# Fitting a nanobody to a bacterial HMA domain

A tyrosine sits on a helix of this bacterial HMA domain-containing protein, offering an aromatic ring to pack against and a hydroxyl to hydrogen bond with. That helix and the strand beside it form the site for our binder, a nanobody.

Target: MKSFWQRTTLVLGLVLMSVSALPAQQAYKLRVDGLACPFCAYGVEKKLNAIKGVQRIEVDIATGIVTVTMAEGATLDEATAKQAVKDAGFTLRGFEPMPATHTP

Starting nanobody: EVQLVESGGGLVQAGGSLRLSCAASGSTEESDLQRWYRQAPGKQRELVASIDIYGNTDYVDSVKGRFTISRDNAENTLYLQMNSLKPEDTAVYYCWDAIIGKTISFYWGQGTQVTVSS

Every structure and binding outcome here is a model's educated guess, with nothing measured. Numbering runs sequentially along each chain, with no antibody scheme.

The binder's CDR3 loop pairs backbone to backbone with the target's strand at Ile57 and Val59, while reaching across to the helix bearing Tyr42. Each mutant makes one replacement in the incumbent, the best design so far, and only improvements carry forward.

## F106Q

Does F106Q outperform the starting binder? No, it is predicted to fall far short. In CDR3, Phe106 packs against the target's Ala41, Tyr42, Glu45 and Ile57, and its backbone bonds to Ile57. With glutamine, no reliable pose emerges. A flexible polar amide is probably a poor filler for this largely nonpolar space between helix and strand.

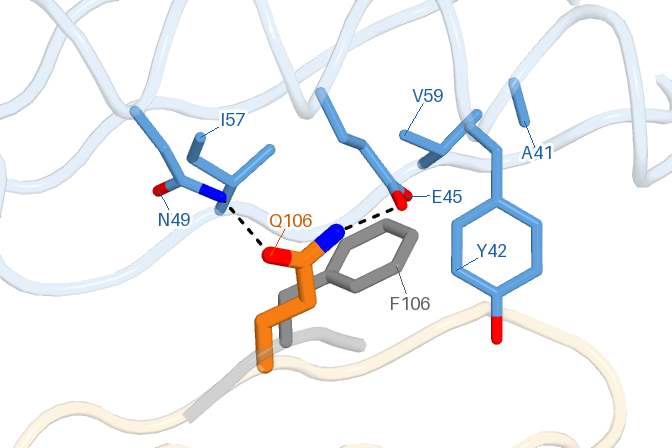
F106Q with the target's Ala41, Tyr42, Glu45 and Ile57, showing the old side chain in gray, the new in orange and target residues in blue. Throughout, dashed lines are the polar contacts of just the one model drawn; the discussion ignores those that don't recur across predictions.

## S105G

Does S105G retain less affinity than the incumbent? No, it is predicted to hold far more, and it takes over. Both serine and glycine only graze the target's Ile57 and Glu58. The change is nearby: the target's Glu58 trades its packing and hydrogen bond with binder Thr103 for the same with binder Tyr107. Removing the side chain may make room for that arrangement.

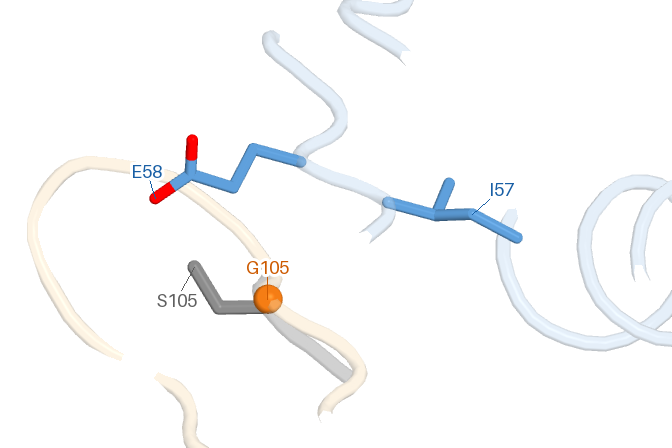
S105G beside the target's Ile57 and Glu58.

## Y107N

Would Y107N outcompete the incumbent? No, it would plausibly lose. Asparagine still packs against the target's Arg56 and adds a hydrogen bond there, but seems too short to reach Glu58, which returns to binder Thr103. The binder's Asp32 and Trp96 also lose touch with target Tyr42, as does its Ile104 with Ile61.

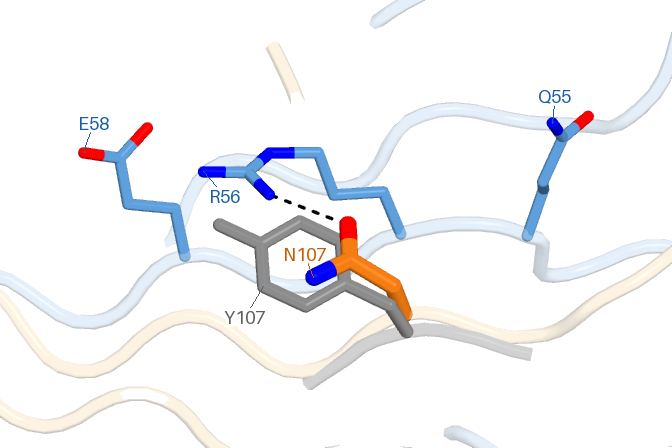
Y107N with the target's Gln55, Arg56 and Glu58.

## G105H

True or false: would G105H favor binding? False; it is predicted to disfavor it heavily. Where glycine just brushes the target's Ile57 and Glu58, histidine leaves the model without a convincing complex. Its ring may crowd the paired strands.

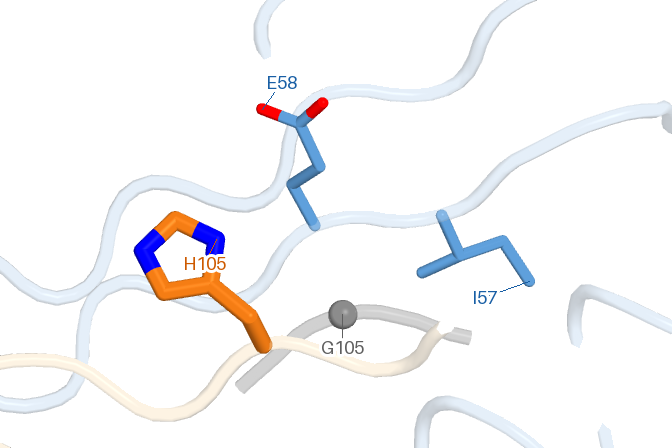
G105H near the target's Ile57 and Glu58.

## F106Y

How does binding shift with F106Y? It shifts sharply downward in the prediction. Tyrosine adds only a hydroxyl to the ring lodged among the target's Ala41, Tyr42, Glu45 and Ile57, yet no dependable pose remains. The pocket may lack either room or a partner for that group.

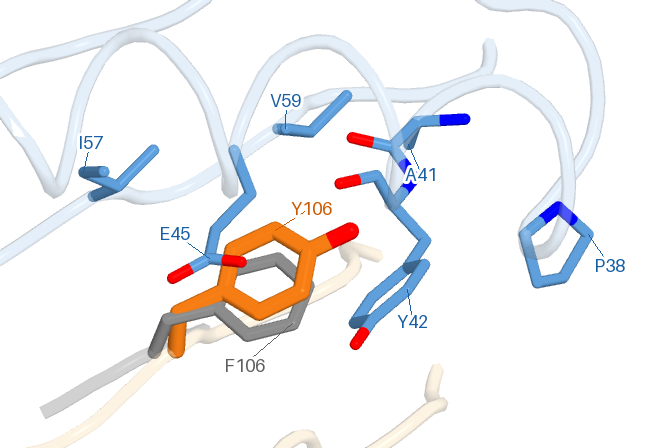
F106Y among the target's Pro38, Ala41, Tyr42, Glu45, Ile57 and Val59.

## G105K

Does G105K affect binding? It seems to: predicted binding weakens greatly. Lysine could in principle pair with the target's Glu58, which glycine hardly touches, but the model cannot place this mutant with confidence. As with histidine, bulk is the likely problem.

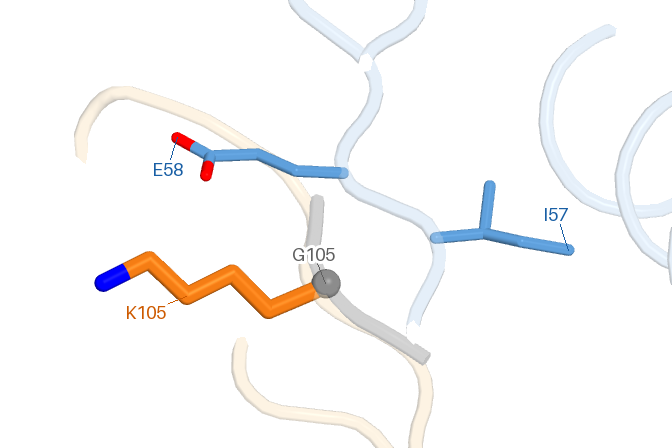
G105K next to the target's Ile57 and Glu58.

## A98P

Does A98P bind better than the incumbent? No, it is predicted to do much worse. CDR3's Ala98 rests against the target's Tyr42, while proline yields no trustworthy pose. Proline restricts the backbone and removes an amide hydrogen, either of which could distort the loop.

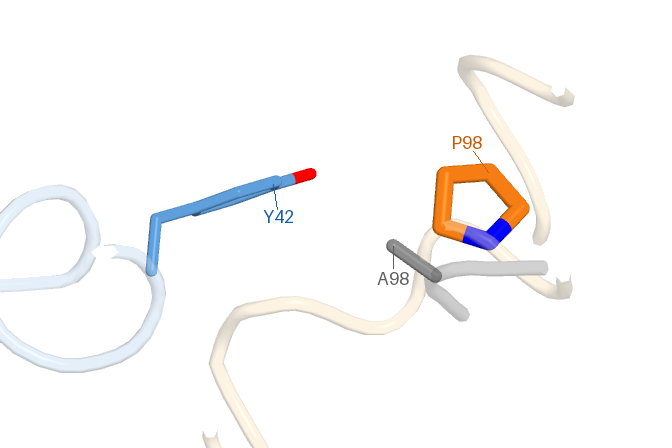
A98P, laid onto the earlier design's pose, with the target's Tyr42.

## G105A

Does G105A give up affinity? Yes, a great deal, by the model's estimate. Alanine packs against the target's Glu58 more than glycine does, but Glu58 leaves binder Tyr107 for Thr103, as with the original serine. Even a methyl group appears to be too much here.

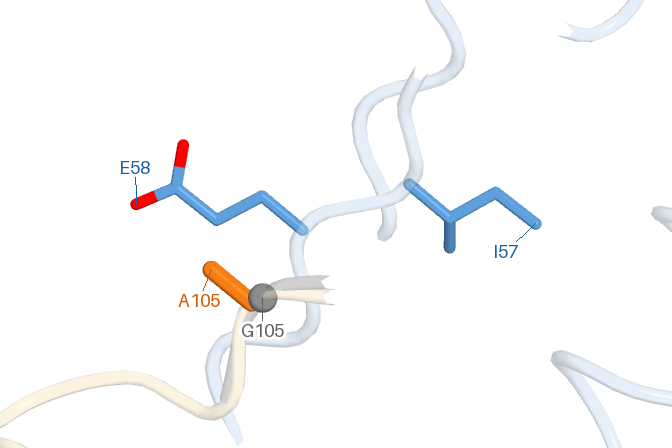
G105A alongside the target's Ile57 and Glu58.

## L33I

Would L33I beat the incumbent to the target? Plausibly not; they look evenly matched. Either nonpolar side chain at this CDR1 position packs against the target's Tyr42. Binder Trp96 loses its own contact with that ring, at no evident cost.

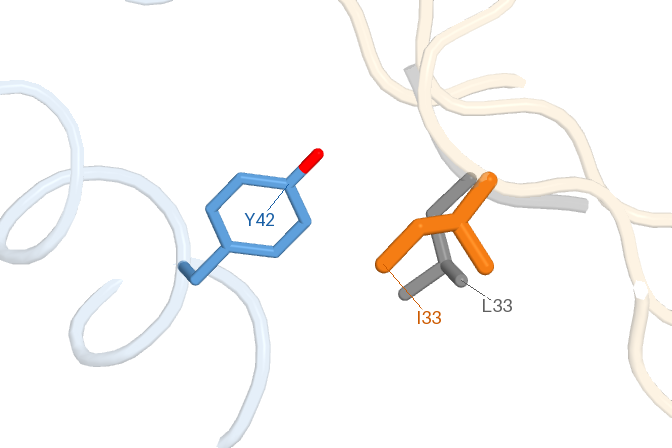
L33I with the target's Tyr42.

## T103V

Is it true that T103V favors binding? It is, according to the prediction, and this mutant becomes the incumbent. Threonine packs against the target's Val59 and Asp60; valine keeps both and adds Glu58. The threonine hydroxyl no longer bonds to Glu58 once Gly105 is present, so a methyl probably makes better use of the spot while preserving the branched shape that suits a strand.

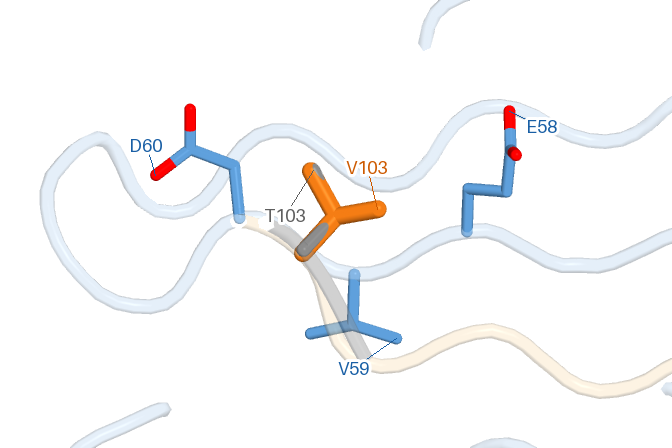
T103V with the target's Glu58, Val59 and Asp60.

## Y107F

Which way, if any, does Y107F move binding? Steeply downward, the model predicts. Phenylalanine still lies against the target's Arg56, but the hydrogen bond and packing with Glu58 disappear, and binder Val103 loses Glu58 too. The tyrosine hydroxyl appears to hold that glutamate in place.

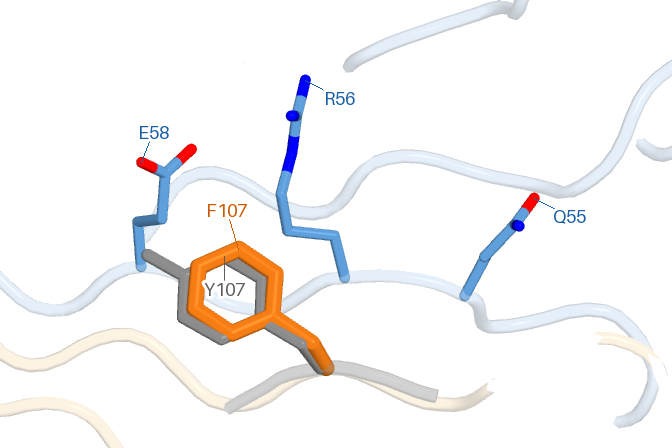
Y107F near the target's Gln55, Arg56 and Glu58.

## Y107S

Does Y107S make a difference? Apparently so: computed binding is far weaker. Serine hydrogen bonds to the target's Arg56 but gives up the ring's packing and all contact with Glu58. The binder's Val2, Asp32 and Val103 also lose contacts with target Arg56, Tyr42 and Val59, respectively. A hydroxyl seems to need tyrosine's reach.

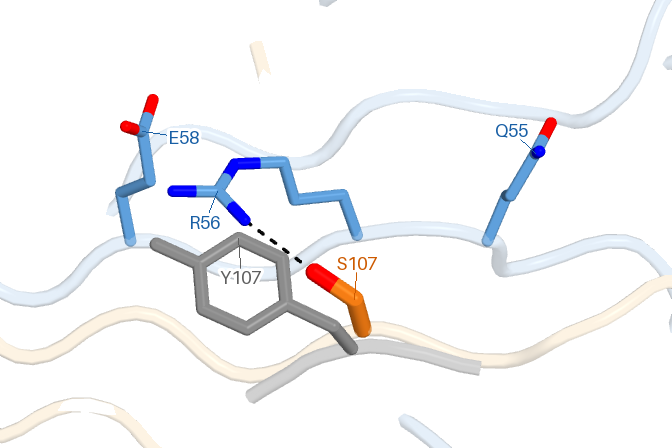
Y107S beside the target's Gln55, Arg56 and Glu58.

## V103E

Does V103E outperform the incumbent? No, it underperforms badly in the model. Valine lies across the target's Glu58, Val59 and Asp60, whereas glutamate gives no credible pose. A negative charge next to those acidic side chains is probably repelled.

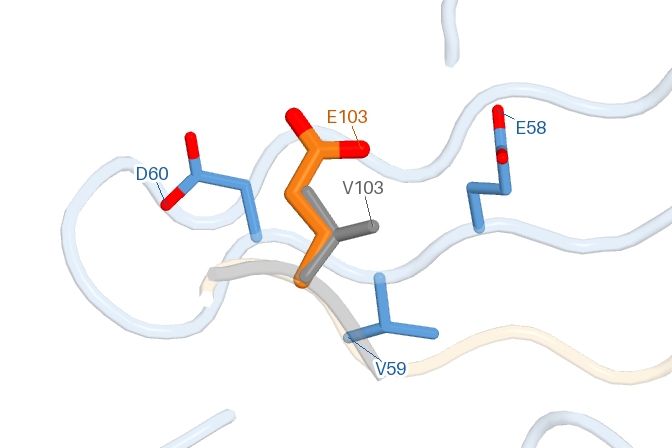
V103E, laid onto the earlier design's pose, with the target's Glu58, Val59 and Asp60.

## Y54D

Does Y54D retain less affinity? No, it is expected to keep about the same. Neither tyrosine nor aspartate at this CDR2 position makes lasting contact with the target, which likely explains why such different chemistry matters so little.

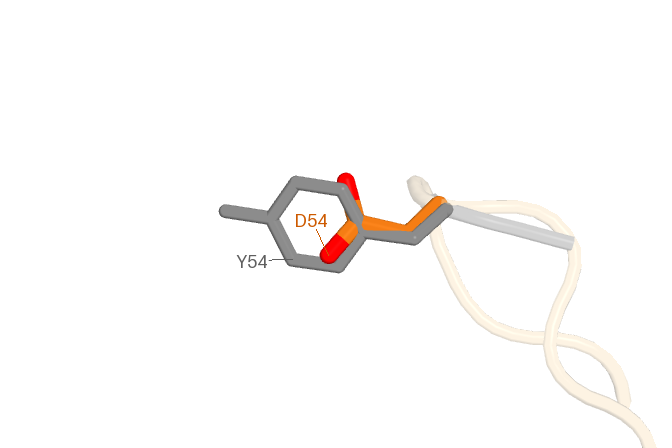
Y54D, with no target residue close enough to draw.

## K102S

Would K102S outcompete the incumbent? Probably not; the model has them about level. Although position 102 is in CDR3, neither lysine nor serine engages the target steadily, so the positive charge seems dispensable.

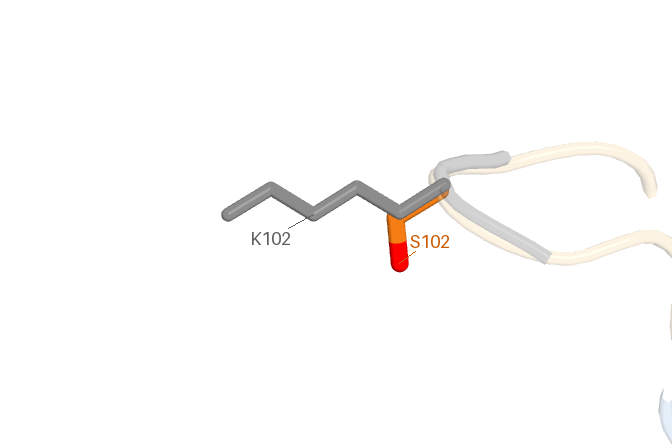
K102S, with no target residue near enough to show.

## F106M

True or false: would F106M help binding? False; the prediction is a large loss. Methionine keeps phenylalanine's contacts with the target's Ala41, Tyr42, Glu45 and Ile57, including the backbone bond. Farther along, binder Tyr107 stops packing on target Glu58, and Val2 and Trp108 lose backbone hydrogen bonds to target Arg56 and Gln55. A flexible chain may brace the loop less well than a rigid ring.

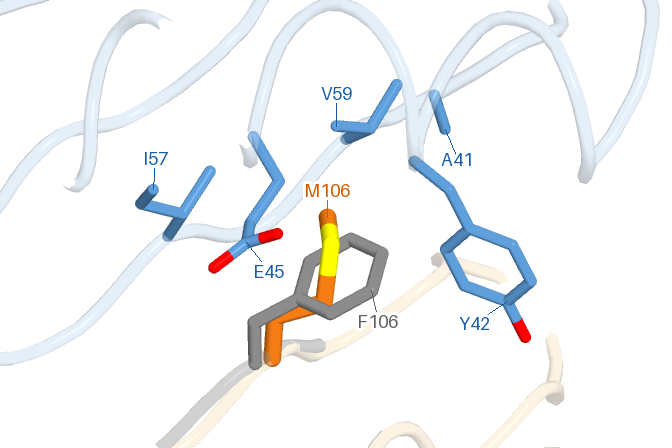
F106M among the target's Ala41, Tyr42, Glu45, Ile57 and Val59.

## D32Y

How does binding respond to D32Y? It is predicted to drop a long way. CDR1's Asp32 hydrogen bonds to the target's Tyr42, and tyrosine replaces that bond with packing. Binder Ala98 loses its contact with Tyr42, and Trp108 loses a backbone hydrogen bond to target Gln55. The larger ring may nudge the binder out of position.

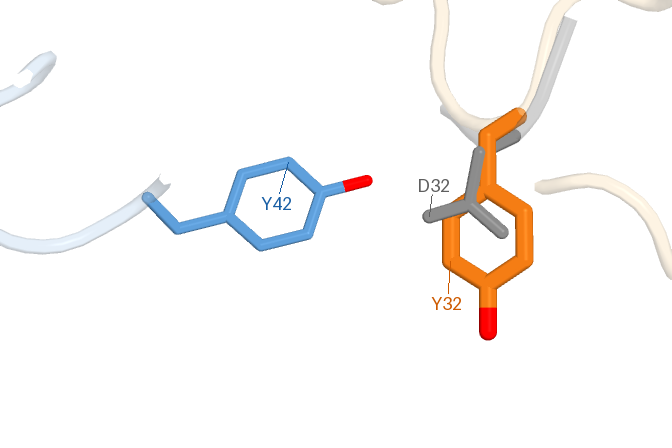
D32Y with the target's Tyr42.

## What this target wants

The best design carries S105G and T103V, and is predicted to bind far better than the start, with a confidently modelled interface.

Final nanobody: EVQLVESGGGLVQAGGSLRLSCAASGSTEESDLQRWYRQAPGKQRELVASIDIYGNTDYVDSVKGRFTISRDNAENTLYLQMNSLKPEDTAVYYCWDAIIGKVIGFYWGQGTQVTVSS

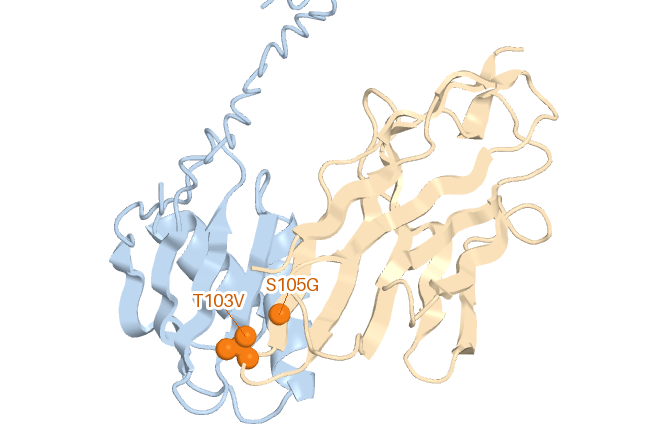
The final complex, with the target in pale blue, the binder in pale orange and side chains that differ from the start as orange spheres.

The predictions favor a CDR3 that pairs with the target's strand through the backbones of Ile104 and Phe106, while their nonpolar side chains pack toward the helix. Position 106 prefers phenylalanine to glutamine, methionine or even tyrosine. On the strand's other face, the model favors nonpolar valine at 103, glycine at 105, and tyrosine at 107, with its ring on target Arg56 and its hydroxyl on Glu58.

Around the target's Tyr42, the predictions favor a hydrogen bond from binder Asp32 and packing from Ala98, with leucine or isoleucine equally acceptable at 33. The binder's Glu1, Trp96 and Trp108 also contact the target, at Arg56, Glu45 and Asn49 respectively, though their importance is untested. Binder positions 54 and 102 tolerate the replacements tried.

The model argues against any side chain at 105, negative charge at 103, proline at 98, a bulky ring at 32, and anything at 107 that lets go of the target's Glu58.